# Nanobody edits at a helix-and-loop site on a bacterial thioesterase domain-containing protein

A loop proline lay at the heart of this site, its nonpolar ring flanked by an N-terminal helix rich in glutamate and glutamine and by loops near the C-terminal tail. The target was a bacterial thioesterase domain-containing protein, and the binder was a 119-residue nanobody.

Target sequence: MSQLTVEELQQLLREQFSQCDVVLEKIGLRWARVRVPIKEQHLRPGGTVSGPTMMTLADTATYLAILAEIGPVVLAVTTNLTINFMRKPASNRDVIGEAQLLKLGRRLAVAEVRIYSEGESGLVAHATCTYSIPPH

Starting nanobody: QVQLQESGGGLVQAGGSLRLSCAASERLSDNYAAGWYRQAPGKEREFVATIFSGGRTVYADSVKGRFTISRDNAKNTVYLQMNSLKPEDTAVYYCAAWITEDYRSRRYWGQGTQVTVSS

Predicted structure:
């Protein structure tokens, strides 16, 4: 059972990371789905969704998946993000990320994040994210 | 076993104020988090406010600016100050606390206290 609701996690993002445009859609067991509603600020010259936008999406999805599992009393920080940009993302569609926690240990969490344009089946990017979970 | 007991609910006119308290049955660590939730008749339980272990607070949009969550660790108590109450705030209010056990937390619920706001 999740420790936090979608609404709590979304409010956390809005209050604590006011410039973050990531929207949480759903949480599941060691899993989260997020979206970036695409606006002009997310685009590169030439009109495609930027790498930094997709990196923020992956990092945020991982963070939310971790908090949903272990509760609001732990401050986790990103220690690694590796991303492969595999396809040109659609400029006129939102970007969707699905984070799956591969490891959720005492000090370390590792996630895989699949990234795609809304309504399309092929991955536009794939990321691996590592978080350090500090001691209490 | 931690037990949580809410108090301070009651009947109040629209525009009024109430302060809810949530007392823990045993000492909580200084690193706990706490929250308030509410459930109106025929609706799902909804998030109201959370105070995180580091002291940061978050609020549901419907209560932001009117409600304030706080805690007093010396008294083992969490508070919800509710100002400018509206009939829509009528609900059973539940306290929750997350107690750290190593790297994760366990959530405990109170029994609830009724808040009724008359127009």

Residues are numbered sequentially along each chain, without an antibody numbering scheme. At the start, binder Ala33, Phe52 and Trp98 surrounded the target's Pro72. Framework and CDR2 residues faced the helix, while CDR3 reached the loops and both termini.

All structures and outcomes here were computed, and none was confirmed by experiment. Each candidate was made from, and compared with, the best design so far, called the working design.

## 1. R104Y

Binder Arg104, in CDR3, rested against target Ile70. Replacing it with tyrosine was predicted to impair binding, and the edit was dropped. The candidate could not be placed reliably on the target, so its contacts were unknown. A rigid, neutral ring may have suited this spot less than a flexible, positive side chain.

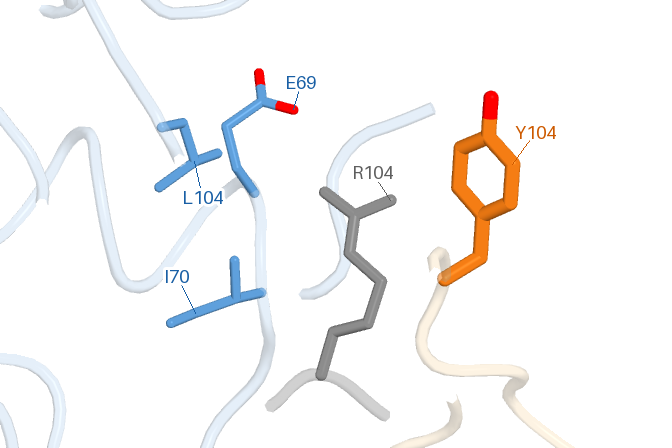
R104Y overlaid on the earlier pose near target Glu69, Ile70 and Leu104, with the old side chain gray, the new one orange and target residues blue. Each close-up shows one of several predicted models, with close polar atoms joined by dashes; the discussion ignores those that don't recur across predictions.

## 2. T57L/V58F/W98L

In CDR2, Thr57 grazed target Glu15 and Val58 met target Gln11. In CDR3, Trp98 lay against target Gln3, Leu4 and Pro72 and hydrogen-bonded to the Gln3 backbone. Together the edits were predicted to impair binding and were set aside. No dependable complex emerged, and this candidate alone could not show which edit was responsible.

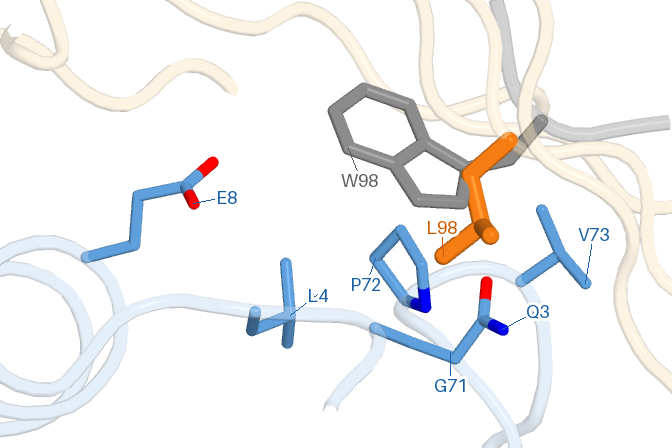
W98L overlaid on the earlier pose, with target Gln3, Leu4, Glu8 and Pro72.

## 3. V58I/Y59K/D102I

Binder Val58 touched target Gln11, which binder Tyr59 only brushed. Asp102 in CDR3 formed a salt bridge with target Arg106 and a hydrogen bond from its backbone to target His136. The prediction was impaired binding, so the working design stood. The new arrangement was uncertain. Losing the salt bridge was one plausible cause, though it was not isolated.

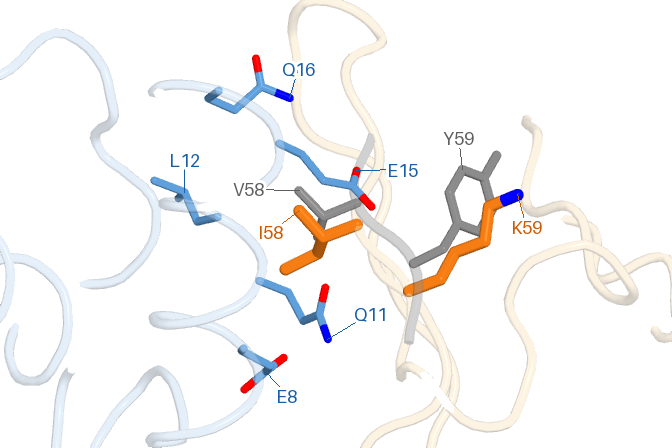
V58I and Y59K beside target Glu8, Gln11, Leu12 and Glu15.

## 4. W98L

This edit changed only binder Trp98, which spanned target Gln3, Leu4 and Pro72. Leucine was predicted to impair binding and was not kept. No trustworthy geometry resulted, but leucine probably could not cover the same span, and its side chain has no hydrogen-bond donor. This edit could have sufficed to explain candidate 2.

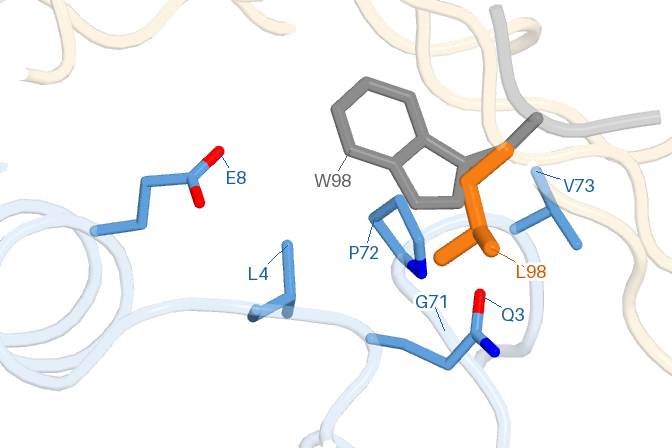
W98L superimposed on the earlier pose among target Gln3, Leu4, Gly71 and Pro72.

## 5. V58Y

Binder Val58 sat against Gln11 on the target helix. Tyrosine here was predicted to impair binding, and valine stayed. The modelled complex was too uncertain to interpret, although a large ring may simply have been too bulky so close to the helix.

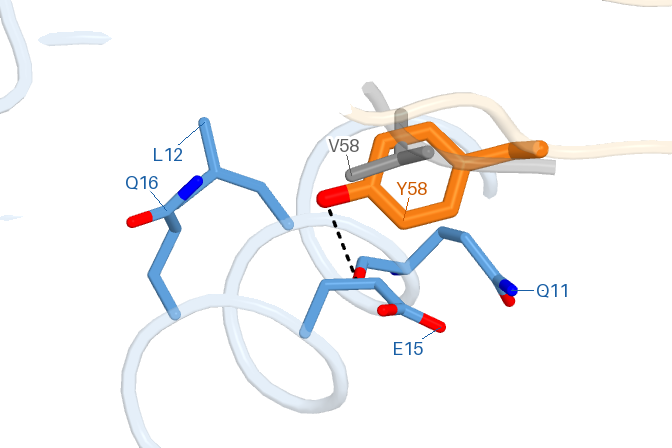
V58Y with target Gln11, Leu12, Glu15 and Gln16.

## 6. R107S

Binder Arg107, late in CDR3, hydrogen-bonded to the backbone of target Ser2 and Gln3 and lay along Gln3. Shortening it to serine was predicted to impair binding, so arginine remained. The candidate had no well-defined placement. Serine was presumably too short to reach the target's N-terminal backbone.

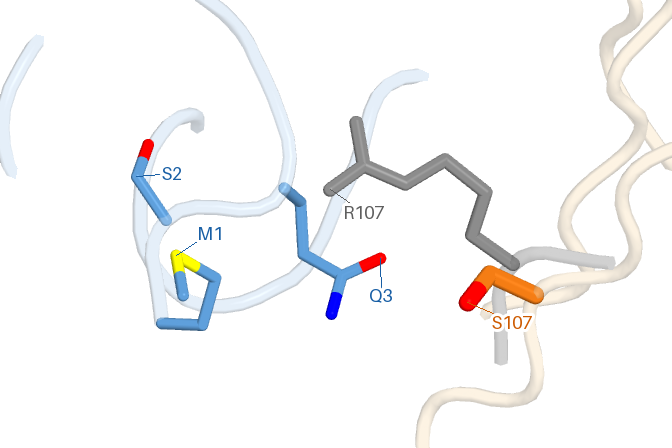
R107S overlaid on the earlier pose beside target Met1, Ser2 and Gln3.

## 7. V58I

This edit added one carbon to binder Val58, the neighbor of target Gln11. It was predicted to improve binding, and the candidate became the working design.

Ile58 touched target Glu8, Gln11, Leu12 and Glu15. Binder Lys64 gained a hydrogen bond to target Gln11 while approaching the like-charged Arg14, and binder Thr100 lost contact with target Val73. A slightly larger branched side chain probably fitted the helix surface more closely. The result also pointed to Y59K, D102I or their combination as the problem in candidate 3.

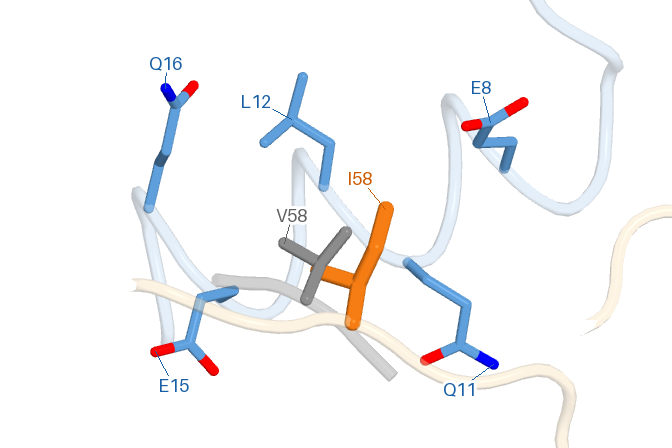
V58I beside target Glu8, Gln11, Leu12 and Glu15.

## 8. I58V/I99V/T100R

Binder Ile58, which touched target Glu8, Gln11, Leu12 and Glu15, returned to valine. In CDR3, Ile99 had no consistent target partner, and Thr100 leaned on target His136. This combination was predicted to improve binding greatly, and all three edits were carried into the working design.

Arg100 lay against target Val74 and His136 and hydrogen-bonded to the Pro134 backbone. Val99 skimmed target Val73, and Val58 kept the helix contacts except Glu8. Binder Arg56 gained a hydrogen bond to the target's Glu15 backbone, and binder Tyr103 reached target Leu104. Arginine's reach toward the target's tail was a likely contributor, but no candidate separated it from I99V.

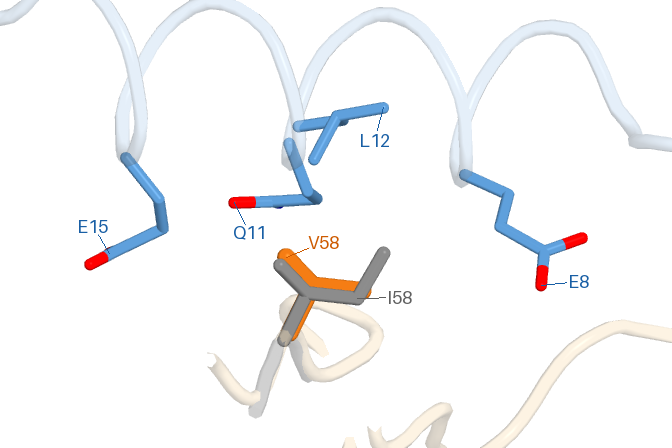
I58V with target Glu8, Gln11, Leu12 and Glu15.

## 9. V58R

Binder Val58 now lay against target Gln11, Leu12 and Glu15. Arginine was predicted to impair binding severely and was discarded. No reliable structure showed its contacts. Despite the nearby glutamates, a long charged side chain probably lacked room, as tyrosine may have.

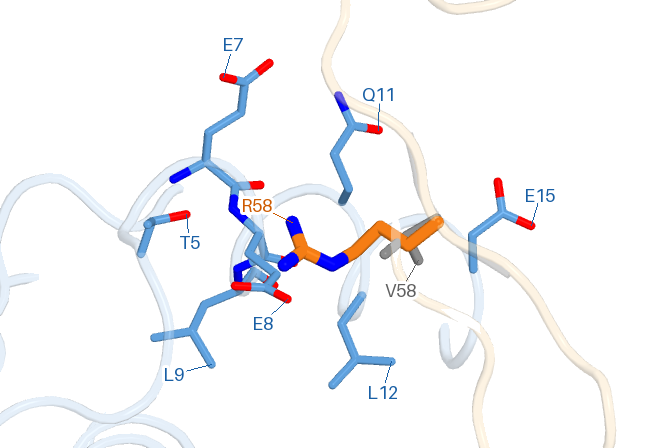
V58R overlaid on the earlier pose near target Glu8, Gln11, Leu12 and Glu15.

## 10. Y59V/R100K/D102T

The backbone of binder Tyr59 hydrogen-bonded to target Gln11. Binder Arg100 engaged target Val74, Pro134 and His136, and binder Asp102 paired with target Arg106. A large impairment of binding was predicted, leaving the working design unchanged.

Val59 kept the backbone bond, but Lys100 touched only target His136. Thr102 met target Pro135 and made a backbone-to-backbone hydrogen bond with His136, while binder Tyr103 picked up the target's Arg107. These gains apparently did not offset losses that included the salt bridge.

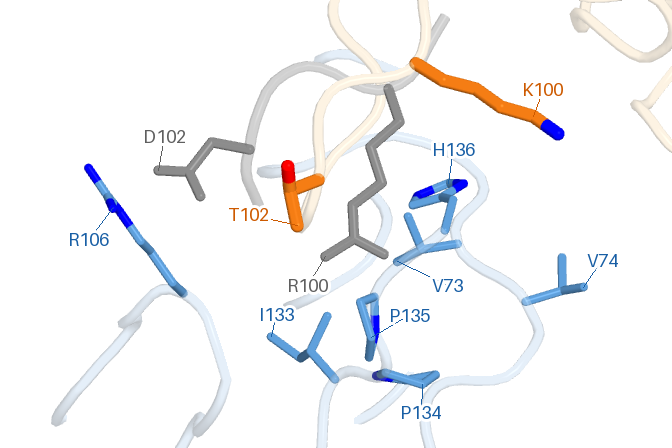
R100K and D102T near target Val74, Arg106, Pro135 and His136.

## 11. R56Y

Binder Arg56, in CDR2, lay across target Glu15 and Gln16 and hydrogen-bonded to the Glu15 backbone. Tyrosine was predicted to impair binding sharply and was not adopted. Tyr56 retained only Gln16, and CDR3 lost contacts with target Gly71, Val74 and Ile133. Arginine probably secured this end of the acidic helix, helping to position the rest of the nanobody.

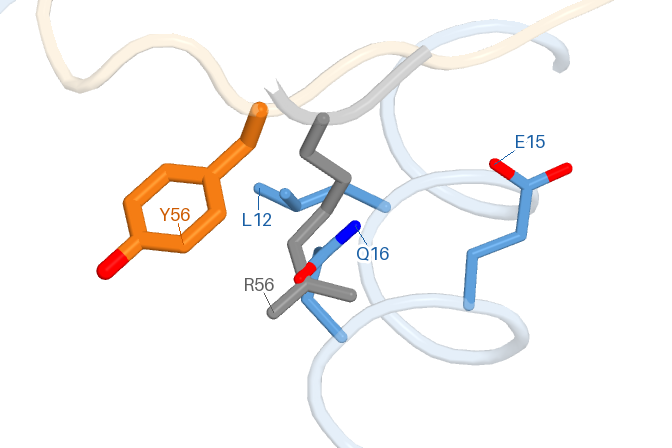
R56Y beside target Leu12, Glu15 and Gln16.

## 12. Y59N/R100K/E101D

Binder Tyr59 bonded through its backbone to target Gln11, and binder Arg100 reached target Val74, Pro134 and His136. Its neighbor Glu101 had no lasting target contact. Predicted binding was about the same, and the working design was retained.

Asn59 only brushed target Gln11, and Asp101 remained unengaged. Lys100 touched target Val74 and hydrogen-bonded to the Pro135 backbone, suggesting that either long, positive side chain could serve. That made Y59V or D102T a likelier source of trouble in candidate 10.

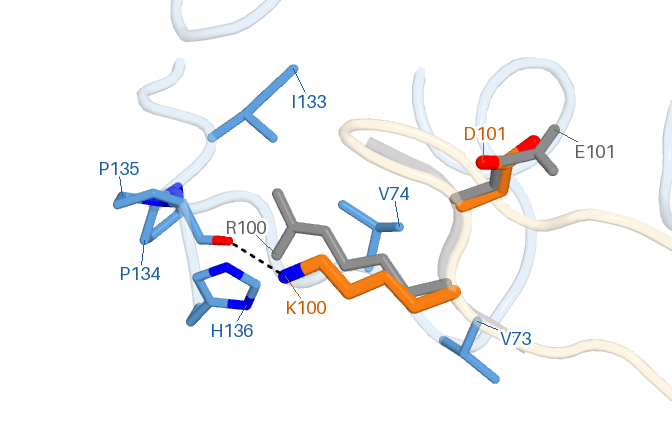
R100K and E101D with target Val74, Pro134, Pro135 and His136.

## 13. V58I/R100Y/R104G

Binder Val58 faced target Gln11, Leu12 and Glu15, and binder Arg100 linked target Val74 to the tail. Binder Arg104 touched target Ile70 and formed a salt bridge with Glu69 and a hydrogen bond to its backbone, though close to the target's positive Arg30. The edits were predicted to impair binding heavily, and none was kept.

Ile58 met target Glu8, Leu12 and Glu15. Tyr100 touched target Val73 and His136 without the Pro134 bond, and Gly104 scarcely reached target Ile70. Since V58I alone had been favorable, removing the two arginines was the more probable cause.

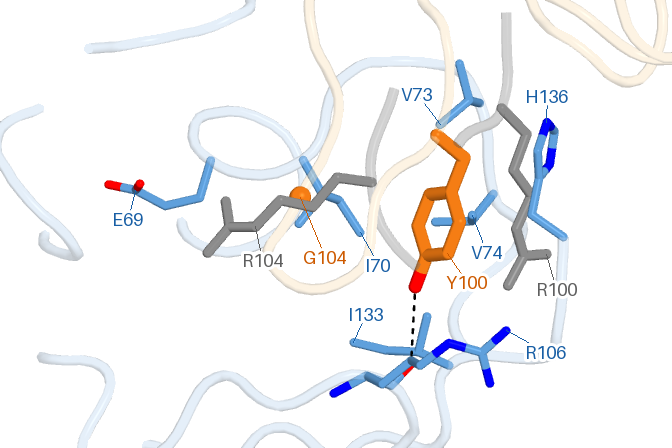
R100Y and R104G near target Glu69, Ile70, Val73 and His136.

## 14. T57Q/Y103H/R104E

Binder Thr57 grazed target Glu15, binder Tyr103 covered target Leu104, Gly105, Arg106 and Ile133, and binder Arg104 held target Glu69 and Ile70. Binding was predicted to be greatly impaired, so the working design stood. None of the new residues kept a stable target contact, and binder Ser105 lost its backbone pairing with target Ile70. Repulsion between the new glutamate and target Glu69 may have combined with the smaller ring to dislodge this part of CDR3.

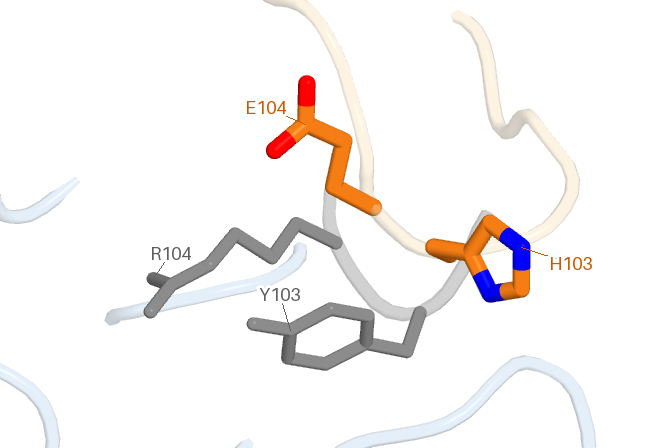
Y103H and R104E, with the old binder overlaid on the new pose.

## 15. Y103L

Here binder Tyr103, which lay over target Leu104, Gly105, Arg106 and Ile133, was changed alone. Leucine was predicted to impair binding strongly and was dropped. Leu103 reached only target Gly105 and Arg106, and across the interface binder Arg56 lost its hold on target Glu15. Hydrophobicity alone seemed insufficient on a patch suited to tyrosine's broad ring.

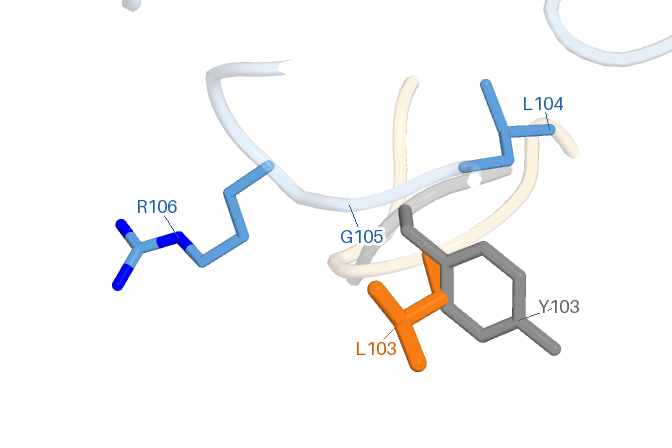
Y103L near target Leu104, Gly105 and Arg106, with the old binder overlaid on the new pose.

## 16. R107Q

Binder Arg107 lay along target Gln3 and hydrogen-bonded to its backbone. With glutamine, the prediction was severely impaired binding, and arginine stayed. The complex was too uncertain to yield contacts. Glutamine and serine can both donate hydrogen bonds, so arginine's length or charge probably mattered.

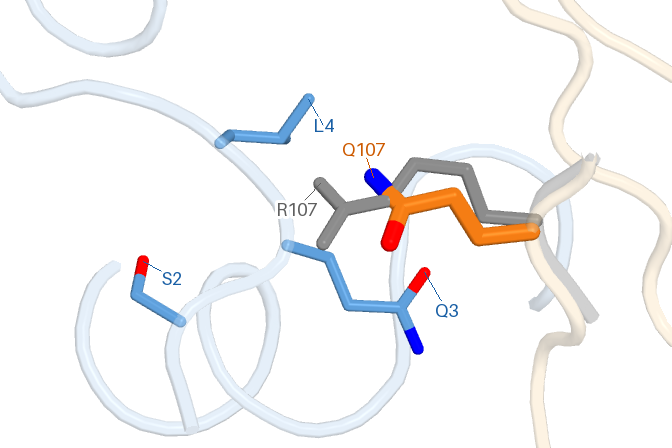
R107Q overlaid on the earlier pose beside target Ser2, Gln3 and Leu4.

## 17. R56Q/Y59K/D102N

Binder Arg56 engaged target Glu15 and Gln16, the binder's Tyr59 backbone bonded to target Gln11, and binder Asp102 paired with target Arg106. These edits were predicted to impair binding by a wide margin and were not carried forward.

Gln56 kept only target Gln16, while Lys59 and Asn102 made just glancing contact with the former partners. CDR3 lost target Gly71, Val74 and Ile133, as it had with R56Y. Removing Arg56 may therefore have been enough, although the missing salt bridge could also have contributed.

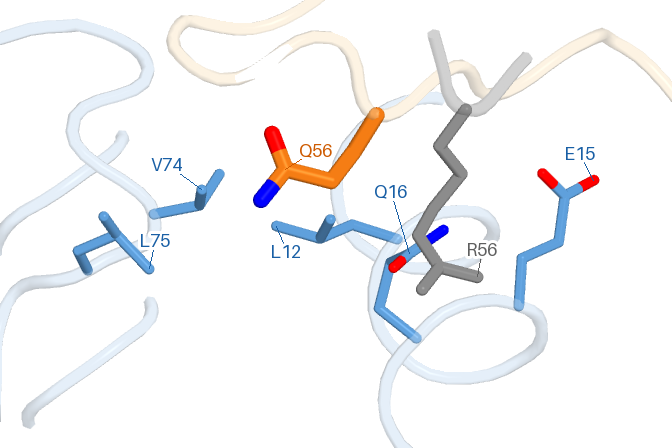
R56Q with target Leu12, Glu15, Gln16 and Val74.

## The best design and what the target favored

Candidate 8 ranked best overall. It differed from the start only by I99V/T100R and was predicted to bind far better.

Final nanobody: QVQLQESGGGLVQAGGSLRLSCAASERLSDNYAAGWYRQAPGKEREFVATIFSGGRTVYADSVKGRFTISRDNAKNTVYLQMNSLKPEDTAVYYCAAWVREDYRSRRYWGQGTQVTVSS

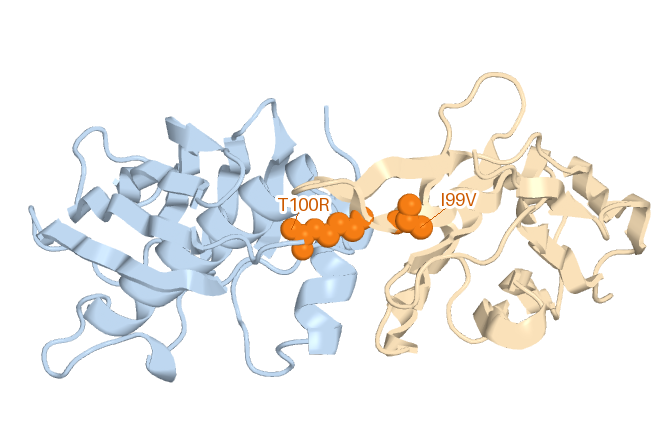
The whole final complex, with the target pale blue, the binder pale orange and the I99V/T100R side chains as orange spheres.

At the center, the predictions favored a large aromatic residue, binder Trp98, bridging the target's Pro72 and N-terminus. Binder Ala33 and Phe52 also met Pro72, binder Tyr37 and Thr50 hydrogen-bonded to target Glu8, and binder Ser105 paired with the target's Ile70 backbone, but these positions were never varied.

Along the target helix, the predictions favored arginine at binder position 56 and a compact, branched valine or isoleucine at 58. In CDR3, they favored tyrosine at 103 over the target's Leu104 and Ile133, arginine at 104 beside target Glu69, and arginine at 107 against target Gln3. Combined edits gave less direct support for arginine or lysine at binder position 100, reaching the target's tail, and for aspartate at 102, opposite target Arg106.

The changes to avoid in the binder, according to these predictions, were bulky side chains at 58, leucine in place of the aromatic rings at 98 and 103, and loss of the arginines at 56, 104 and 107.